Designing a minibinder against plant thioredoxin

The target is thioredoxin from Pentapetalae, a small protein that reduces disulfide bonds in other proteins.

Target sequence: MQAVPIVTDATWESLVLKADGPVLVEFWAPWCGPCRMIHPVIGELAKQYDGKLKCFKLSTDDSPSIATQYGIRSIPTIMIFINGEKKDAVIGAVPKTTLIASIEKFL

The starting design is a helical minibinder of 63 residues: MDEMEKYLREEFAKLPEPMRKKLLRHAEYVFEVAPEDPELQKQFALQLKSAREYWEEEKKKQQ

Modelled complex:
């Protein structure tokens, strides 16, 4: 069982922009029921892709600067970054297979 | 304006102000970009329900 670590406005550069390899970030908030429904799925993916994909979650309540920068209007939103550049975004609480398809494009 | 959009606008307006502020970006997205899109309407409806439930739980913690 692997907990998905938190990224914030303060740690975004080091954990996401300067990461070696692909990074998946879930944008969420405590009031977002659909977000909490997909948290276990993100945890499963973090375990499945351990060593190939770094997964983080960012609270839009706690880190509004990054959320604004990337134009987050609804949550959950899942984004994939490579070399600090956004490569894909998946909007909504989608099935695990949809997330796998997005991830697999960038491995 | 279809009936689901009218319903969603009314339910959004009923939220306490702190929760309306949190969902404002989502509301603008749904109502401006795709006001009659069933999937976006469904997602927003789920979020409205979740926001209301969150607010009620937070009120209980203050008692």
């Amino acid at each position: 069982m692997q907990a998905v670590p938190i990224v914030t406005d303060a740690t975004w550069e080091s954990l996401v922009l300067k990461a070696d390899g692909p990074v998946l970030v879930e944008f969420w908030a405590p009031w977002c029921g659909p977000c909490r429904m997909i948290h276990p799925v993100i945890g499963e993916l973090a375990k499945q892709y351990d060593g190939k994909l770094k997964c983080f979650k960012l609270s839009t309540d706690d880190s509004p600067s990054i959320a604004t920068q990337y134009g987050i209007r609804s949550i959950p939103t899942i984004m994939i970054f490579i070399n600090g550049e956004k490569k894909d975004a998946v909007i909504g609480a989608v099935p695990k297979t949809t997330l796998i398809a997005s991830i697999e494009k960038f491995l | 304006m279809d009936e689901m959009e009218k319903y969603l606008r009314e339910e959004f307006a009923k939220l306490p102000e702190p929760m309306r502020k949190k969902l404002l970006r989502h509301a603008e997205y749904v109502f401006e970009v795709a006001p009659e899109d069933p999937e976006l309407q469904k997602q927003f409806a789920l979020q409205l329900k979740s926001a209301r439930e969150y607010w009620e739980e937070e009120k209980k913690k203050q008692q």

The site on the target consists largely of loops, which contribute P30, W31, C32, D61, I72 to I75, G92 and A93. Helical residues G33, P34, R36 and M37 and strand residue I91 complete it. All structures and changes in binding described here come from computation, not measurement. Each candidate is made from, and compared with, the best design so far, called the parent sequence.

Problem: What does L23K, in binder helix 2, do to predicted binding?

Solution: It becomes far weaker. L23 rests against target W31, whereas the lysine candidate cannot be placed on the target with confidence. A charged group is probably a poor substitute for leucine beside this aromatic ring, and L23 stays.

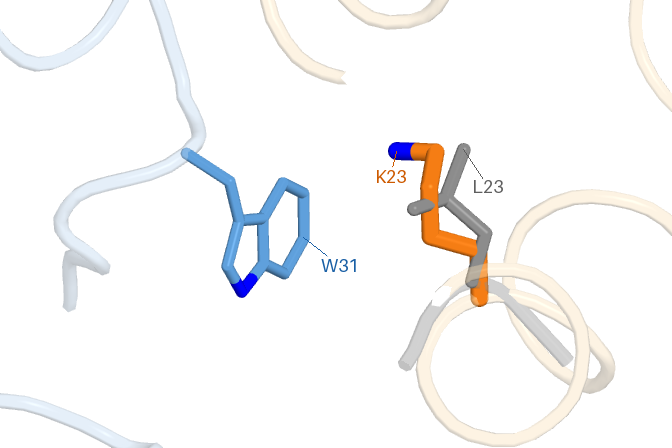
L23K beside target W31, with the old side chain in gray, the new one in orange and target residues in blue. Throughout, dashed lines are the polar contacts of just the one model drawn; the description keeps to bonds found in a majority of the models.

Problem: How does H26M, in binder helix 2, fare?

Solution: It comes out behind in the prediction and is dropped. Both residues lie against target S74 and form a backbone-to-backbone hydrogen bond with target R73, so the contacts do not explain the difference.

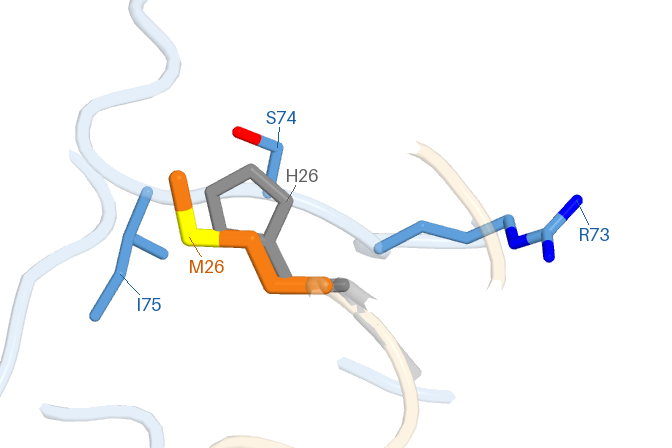
H26M with target R73, S74 and I75.

Problem: What follows from Q47T, in binder helix 3?

Solution: Predicted binding is stronger. Q47 touches target W31, C32 and P34 and hydrogen-bonds to the backbone of I75, while threonine keeps only W31. However, binder H26 gains a hydrogen bond to target S74 and contact with I75, and binder Y29 also reaches S74. The shorter side chain may let helix 2 settle against this loop. Q47T joins the parent sequence.

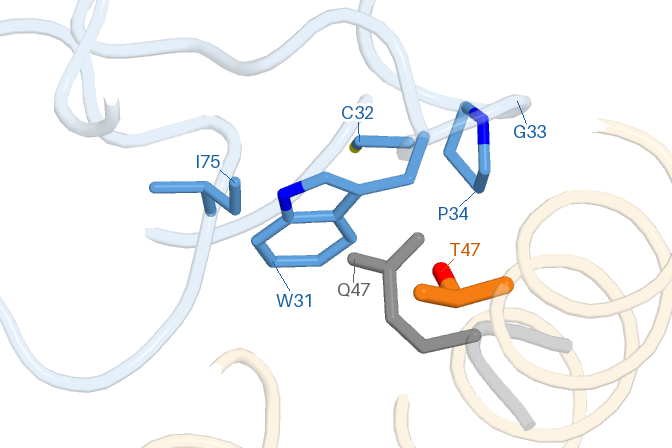
Q47T with target W31, C32, G33, P34 and I75.

Problem: How does H26Y/Y54F, spanning binder helices 2 and 3, compare?

Solution: The pair is predicted to be tolerated, with no clear gain, and is not kept. Y26 exchanges histidine's hydrogen bonds with target R73 and S74 for one to the I75 backbone, and also touches target W31. F54 meets target P30 and W31 just as tyrosine does. Gains and losses may roughly cancel.

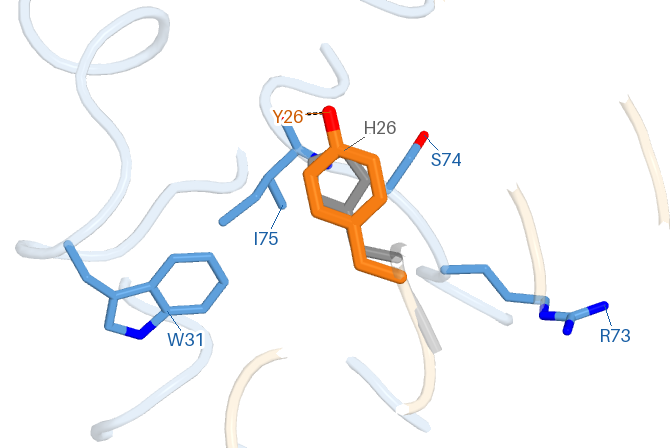
H26Y with target W31, R73, S74 and I75.

Problem: What is the effect of S50F, in binder helix 3?

Solution: The candidate falls far behind in the prediction. Serine hydrogen-bonds to the backbone of target W31 and G33. Phenylalanine, lacking a hydroxyl, instead leans on target G33 and R36, and the backbone hydrogen bond between binder A51 and target W31 disappears. This close approach seems to need a small polar residue, and S50 remains.

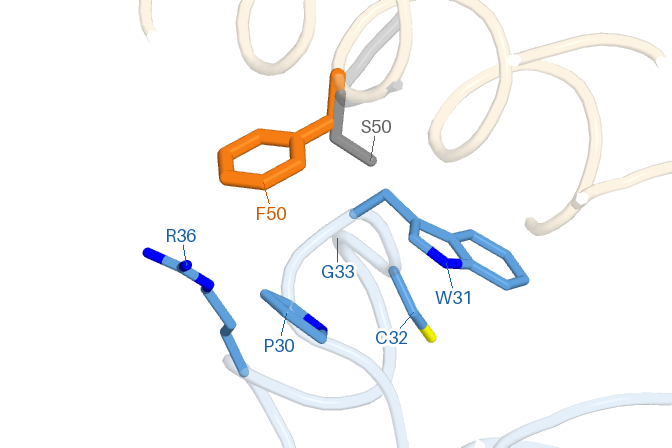
S50F with target P30, W31, C32, G33 and R36.

Problem: Does L46Q, in binder helix 3, alter predicted binding?

Solution: It stays about the same, and the parent sequence stands. Glutamine covers target P34 as leucine does, and binder E28 gains a salt bridge with target R73. Glutamine's methylene groups may be enough to meet the proline ring.

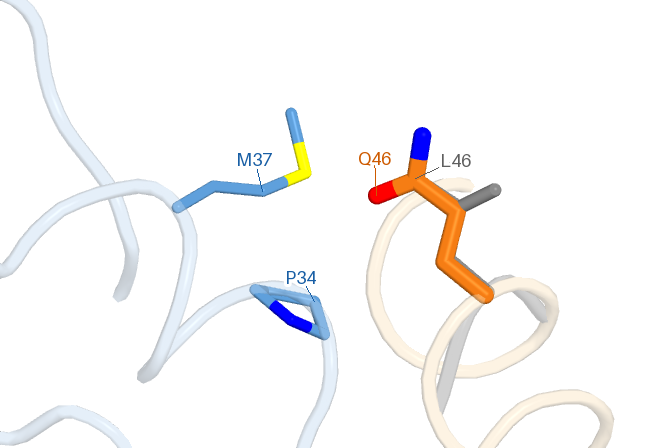
L46Q with target P34 and M37.

Problem: What happens with R25L/A51I, in binder helices 2 and 3?

Solution: The pair is predicted to be damaging and is discarded. L25 still touches target R73 and removes a like charge beside it. I51 presses on target W31 but loses alanine's backbone hydrogen bond there, while binder M19 and H26 lose contact with target W31 and I75, respectively. Added bulk may outweigh the charge relief, though neither replacement is tested alone.

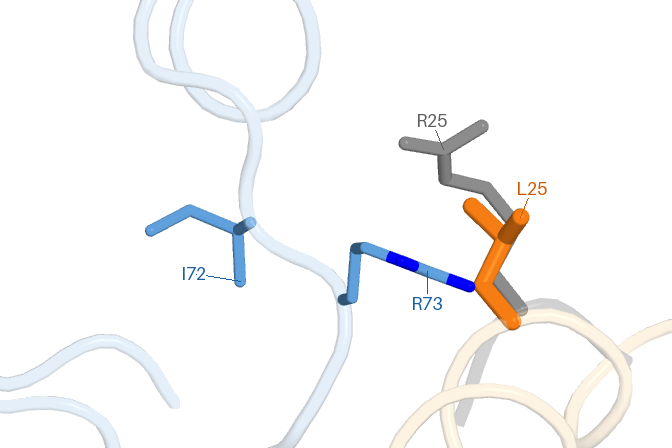
R25L with target I72 and R73.

Problem: How does L23F, in binder helix 2, perform?

Solution: Predicted binding is much weaker, so leucine stays. Phenylalanine still touches target W31, but binder Y29 loses target I91. Taken with L23K, this suggests that the position needs leucine's size and shape as well as its nonpolar character.

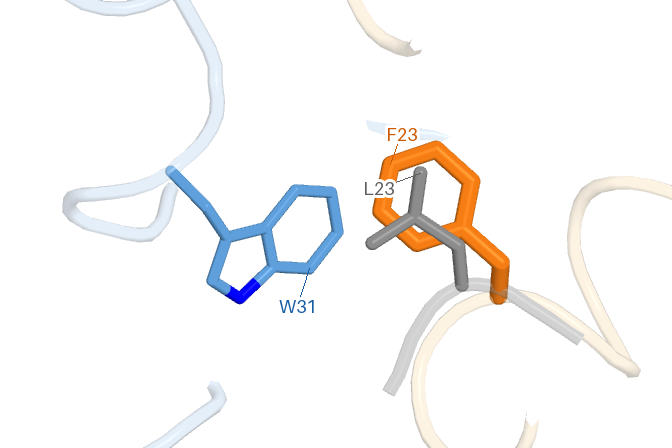
L23F with target W31.

Problem: What comes of K22M/R25W, both in binder helix 2?

Solution: The candidate comes out far behind in the prediction and is set aside. M22 keeps target W31 and adds T60, R73, S74 and I75, but loses lysine's salt bridge to target D61. W25 stays against target R73. Binder H26 loses its hydrogen bond to target S74, and binder Y29 leaves R73. The added packing apparently cannot repay these losses.

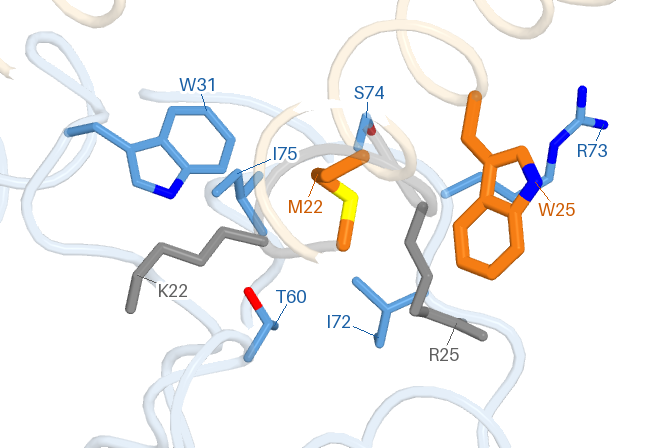
K22M/R25W with target W31, T60 and I72 to I75, the old binder laid onto the new pose.

Problem: What does L46F do in binder helix 3?

Solution: It finishes about level in the prediction and is not adopted. Leucine touches only target P34, while the ring also reaches G33 and M37. The position seems permissive, and wider contact alone brings no evident benefit.

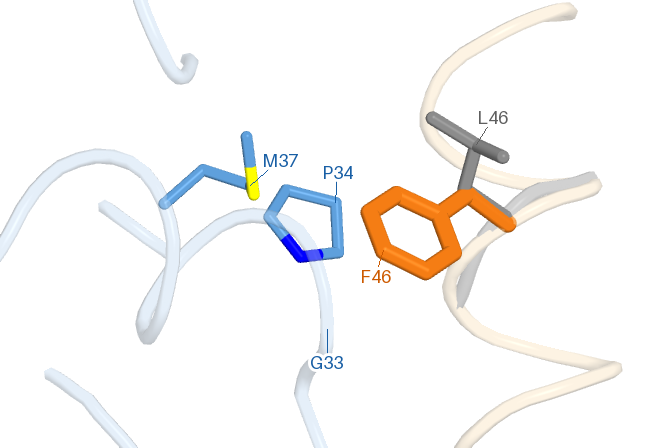
L46F with target G33, P34 and M37.

Problem: How does Y29I, in binder helix 2, fare?

Solution: Predicted binding weakens, and tyrosine is retained. Y29 spans target R73, S74 and I91, but isoleucine reaches only R73. Binder H26 also loses its hydrogen bond to target S74, and binder E32 its salt bridge to R73. The long aromatic side chain probably helps seat this part of the helix.

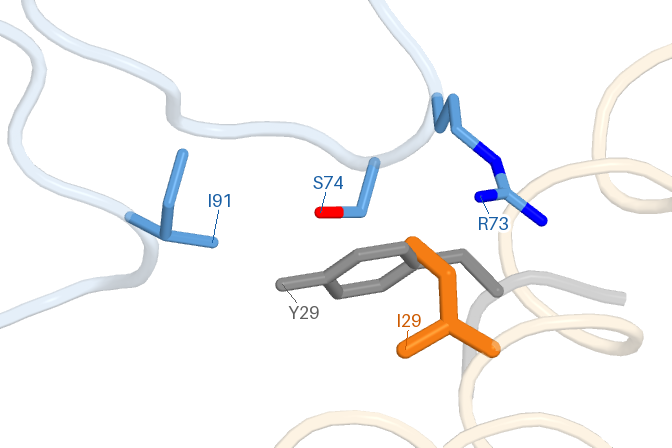
Y29I with target R73, S74 and I91.

Problem: What is the result of K22S/H26Y/E32A, along binder helix 2?

Solution: The combination is predicted to be severely damaging and is dropped. S22 still touches target W31 but has no salt bridge to D61, and A32 gives up the one to target R73. Y26 packs broadly and hydrogen-bonds to target T60 instead of R73 and S74. Lost charge pairing is a plausible cause, although the replacements cannot be separated.

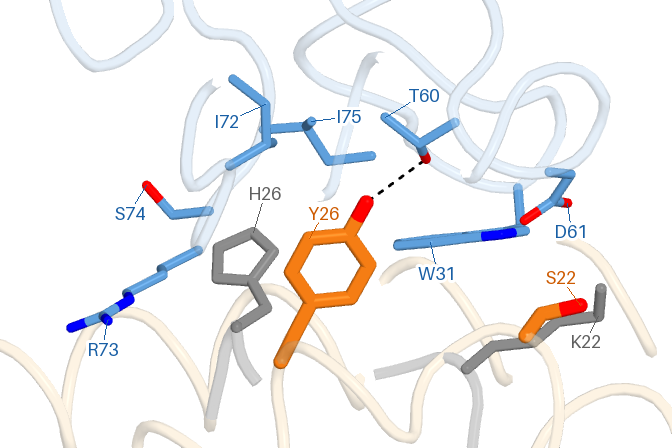
K22S/H26Y with target W31, T60, D61 and I72 to I75.

Problem: How does M4F/H26M, in binder helices 1 and 2, compare?

Solution: It comes out ahead in the prediction. Binder position 4 has no steady target contact before or after. M26 keeps the backbone hydrogen bond to target R73 and the packing with S74 and I75, but loses the hydrogen bond to S74. These contacts do not explain the gain. Since H26M alone falls behind in the starting design, F4 or the presence of T47 may matter. Both replacements enter the parent sequence.

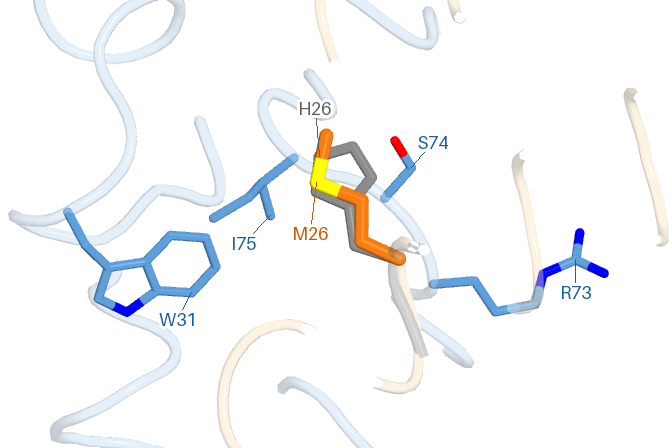
H26M with target W31, R73, S74 and I75.

Problem: What follows from M26V/Y29W/Y54I, in binder helices 2 and 3?

Solution: Predicted binding is far weaker, and the parent sequence stands. There, M26 and Y29 line the target loop around R73 and S74, and Y54 covers target P30 and W31. The candidate yields no reliable model of the complex. Reshaping both patches may spoil the fit, but no single replacement can be blamed.

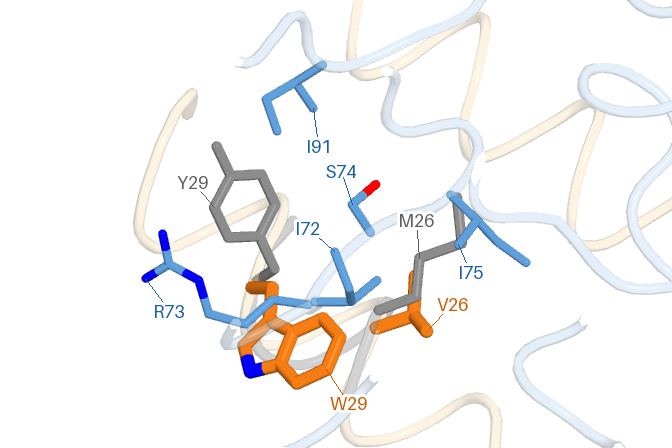
M26V/Y29W laid onto the earlier design's pose, with target I72 to I75 and I91.

Problem: What does P35K/Q41R/L46I, in a binder loop and helix 3, do?

Solution: It is predicted to be advantageous. Binder positions 35 and 41 make no lasting target contact in either form. I46 keeps target P34 and adds M37, and binder Q43 now meets P34 too. This nonpolar packing may help, but L46F also reaches M37 without benefit, so the other replacements may contribute indirectly. All three are carried forward.

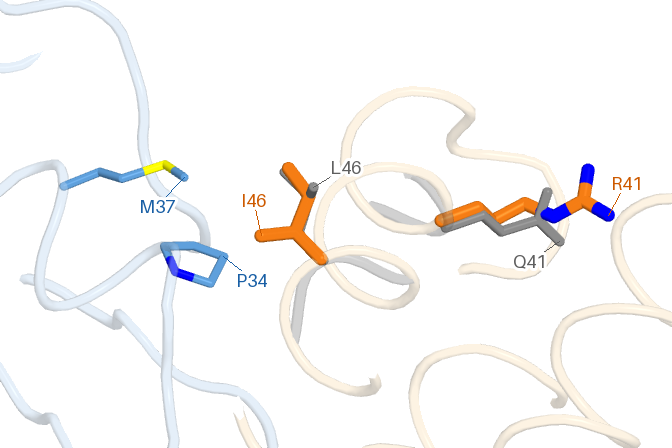
Q41R/L46I with target P34 and M37.

Problem: How does E28D/L40P, in binder helices 2 and 3, perform?

Solution: It ends up behind in the prediction and is not kept. D28 forms a salt bridge with target R73, which E28 only grazes. However, P40 loses leucine's contact with target I91, and binder Q43 leaves target P34. Proline may also disturb the local backbone.

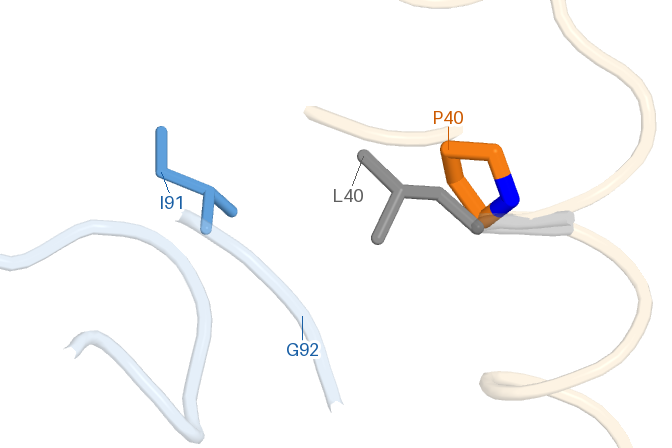
L40P with target I91 and G92.

Problem: What is the effect of M26G/E28D/S50I, in binder helices 2 and 3?

Solution: The set is predicted to be highly damaging and is discarded. No dependable bound arrangement emerges, so the explanation is tentative. Glycine removes the side chain that meets target S74 and I75, while isoleucine lacks the hydroxyl that bonds to the backbone of target W31 and G33.

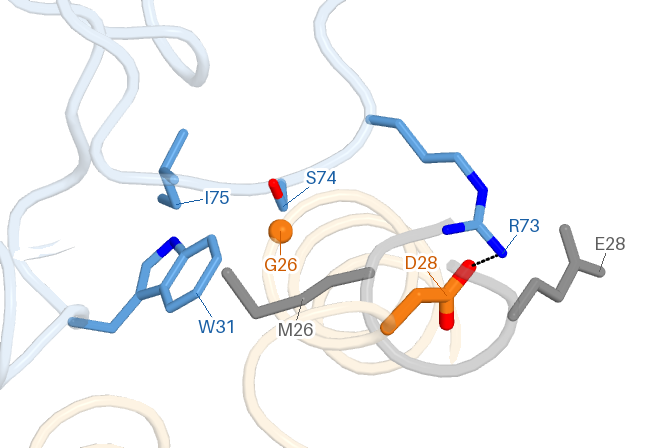
M26G/E28D with target W31, R73, S74 and I75.

Problem: How does Y29V/L40P, in binder helices 2 and 3, fare?

Solution: Predicted binding is weaker, leaving the parent sequence unchanged. V29 keeps target R73 but loses S74 and I91, and P40 gives up I91 as well. This echoes Y29I and E28D/L40P, suggesting that covering this nonpolar strand residue is useful.

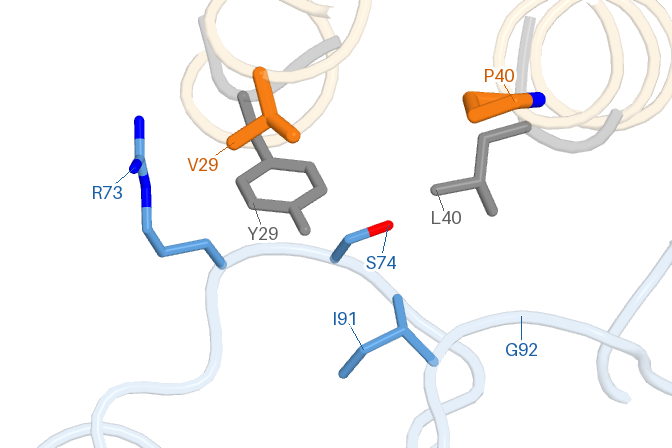
Y29V/L40P with target R73, S74, I91 and G92.

The best design overall carries M4F/H26M/P35K/Q41R/L46I/Q47T. It comes out far ahead of the starting design in the prediction, with a confidently modelled interface.

Final sequence: MDEFEKYLREEFAKLPEPMRKKLLRMAEYVFEVAKEDPELRKQFAITLKSAREYWEEEKKKQQ

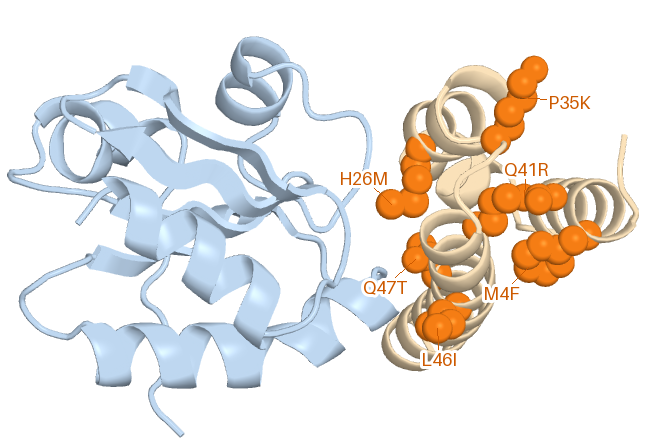
The whole final complex, with the target in pale blue, the binder in pale orange and side chains that differ from the start as orange spheres.

The predictions favor a binder that surrounds target W31, here with M19, K22, L23, T47 and Y54. They prefer leucine to lysine or phenylalanine at binder position 23, threonine to glutamine at 47, and a small serine at 50 that can hydrogen-bond to the target backbone. A lysine at 22 paired with target D61 also appears valuable, though it is only ever replaced alongside other residues.

Along target R73 to I75 and I91, the predictions favor tyrosine at binder position 29 and probably leucine at 40. Methionine at 26 is favored only in the company of F4 and T47. Binder position 46, over target P34, accepts varied side chains. The changes to avoid are bulk at 50, short branched residues at 29, probably proline at 40, and extra packing bought at the cost of the polar contacts made by K22 and S50.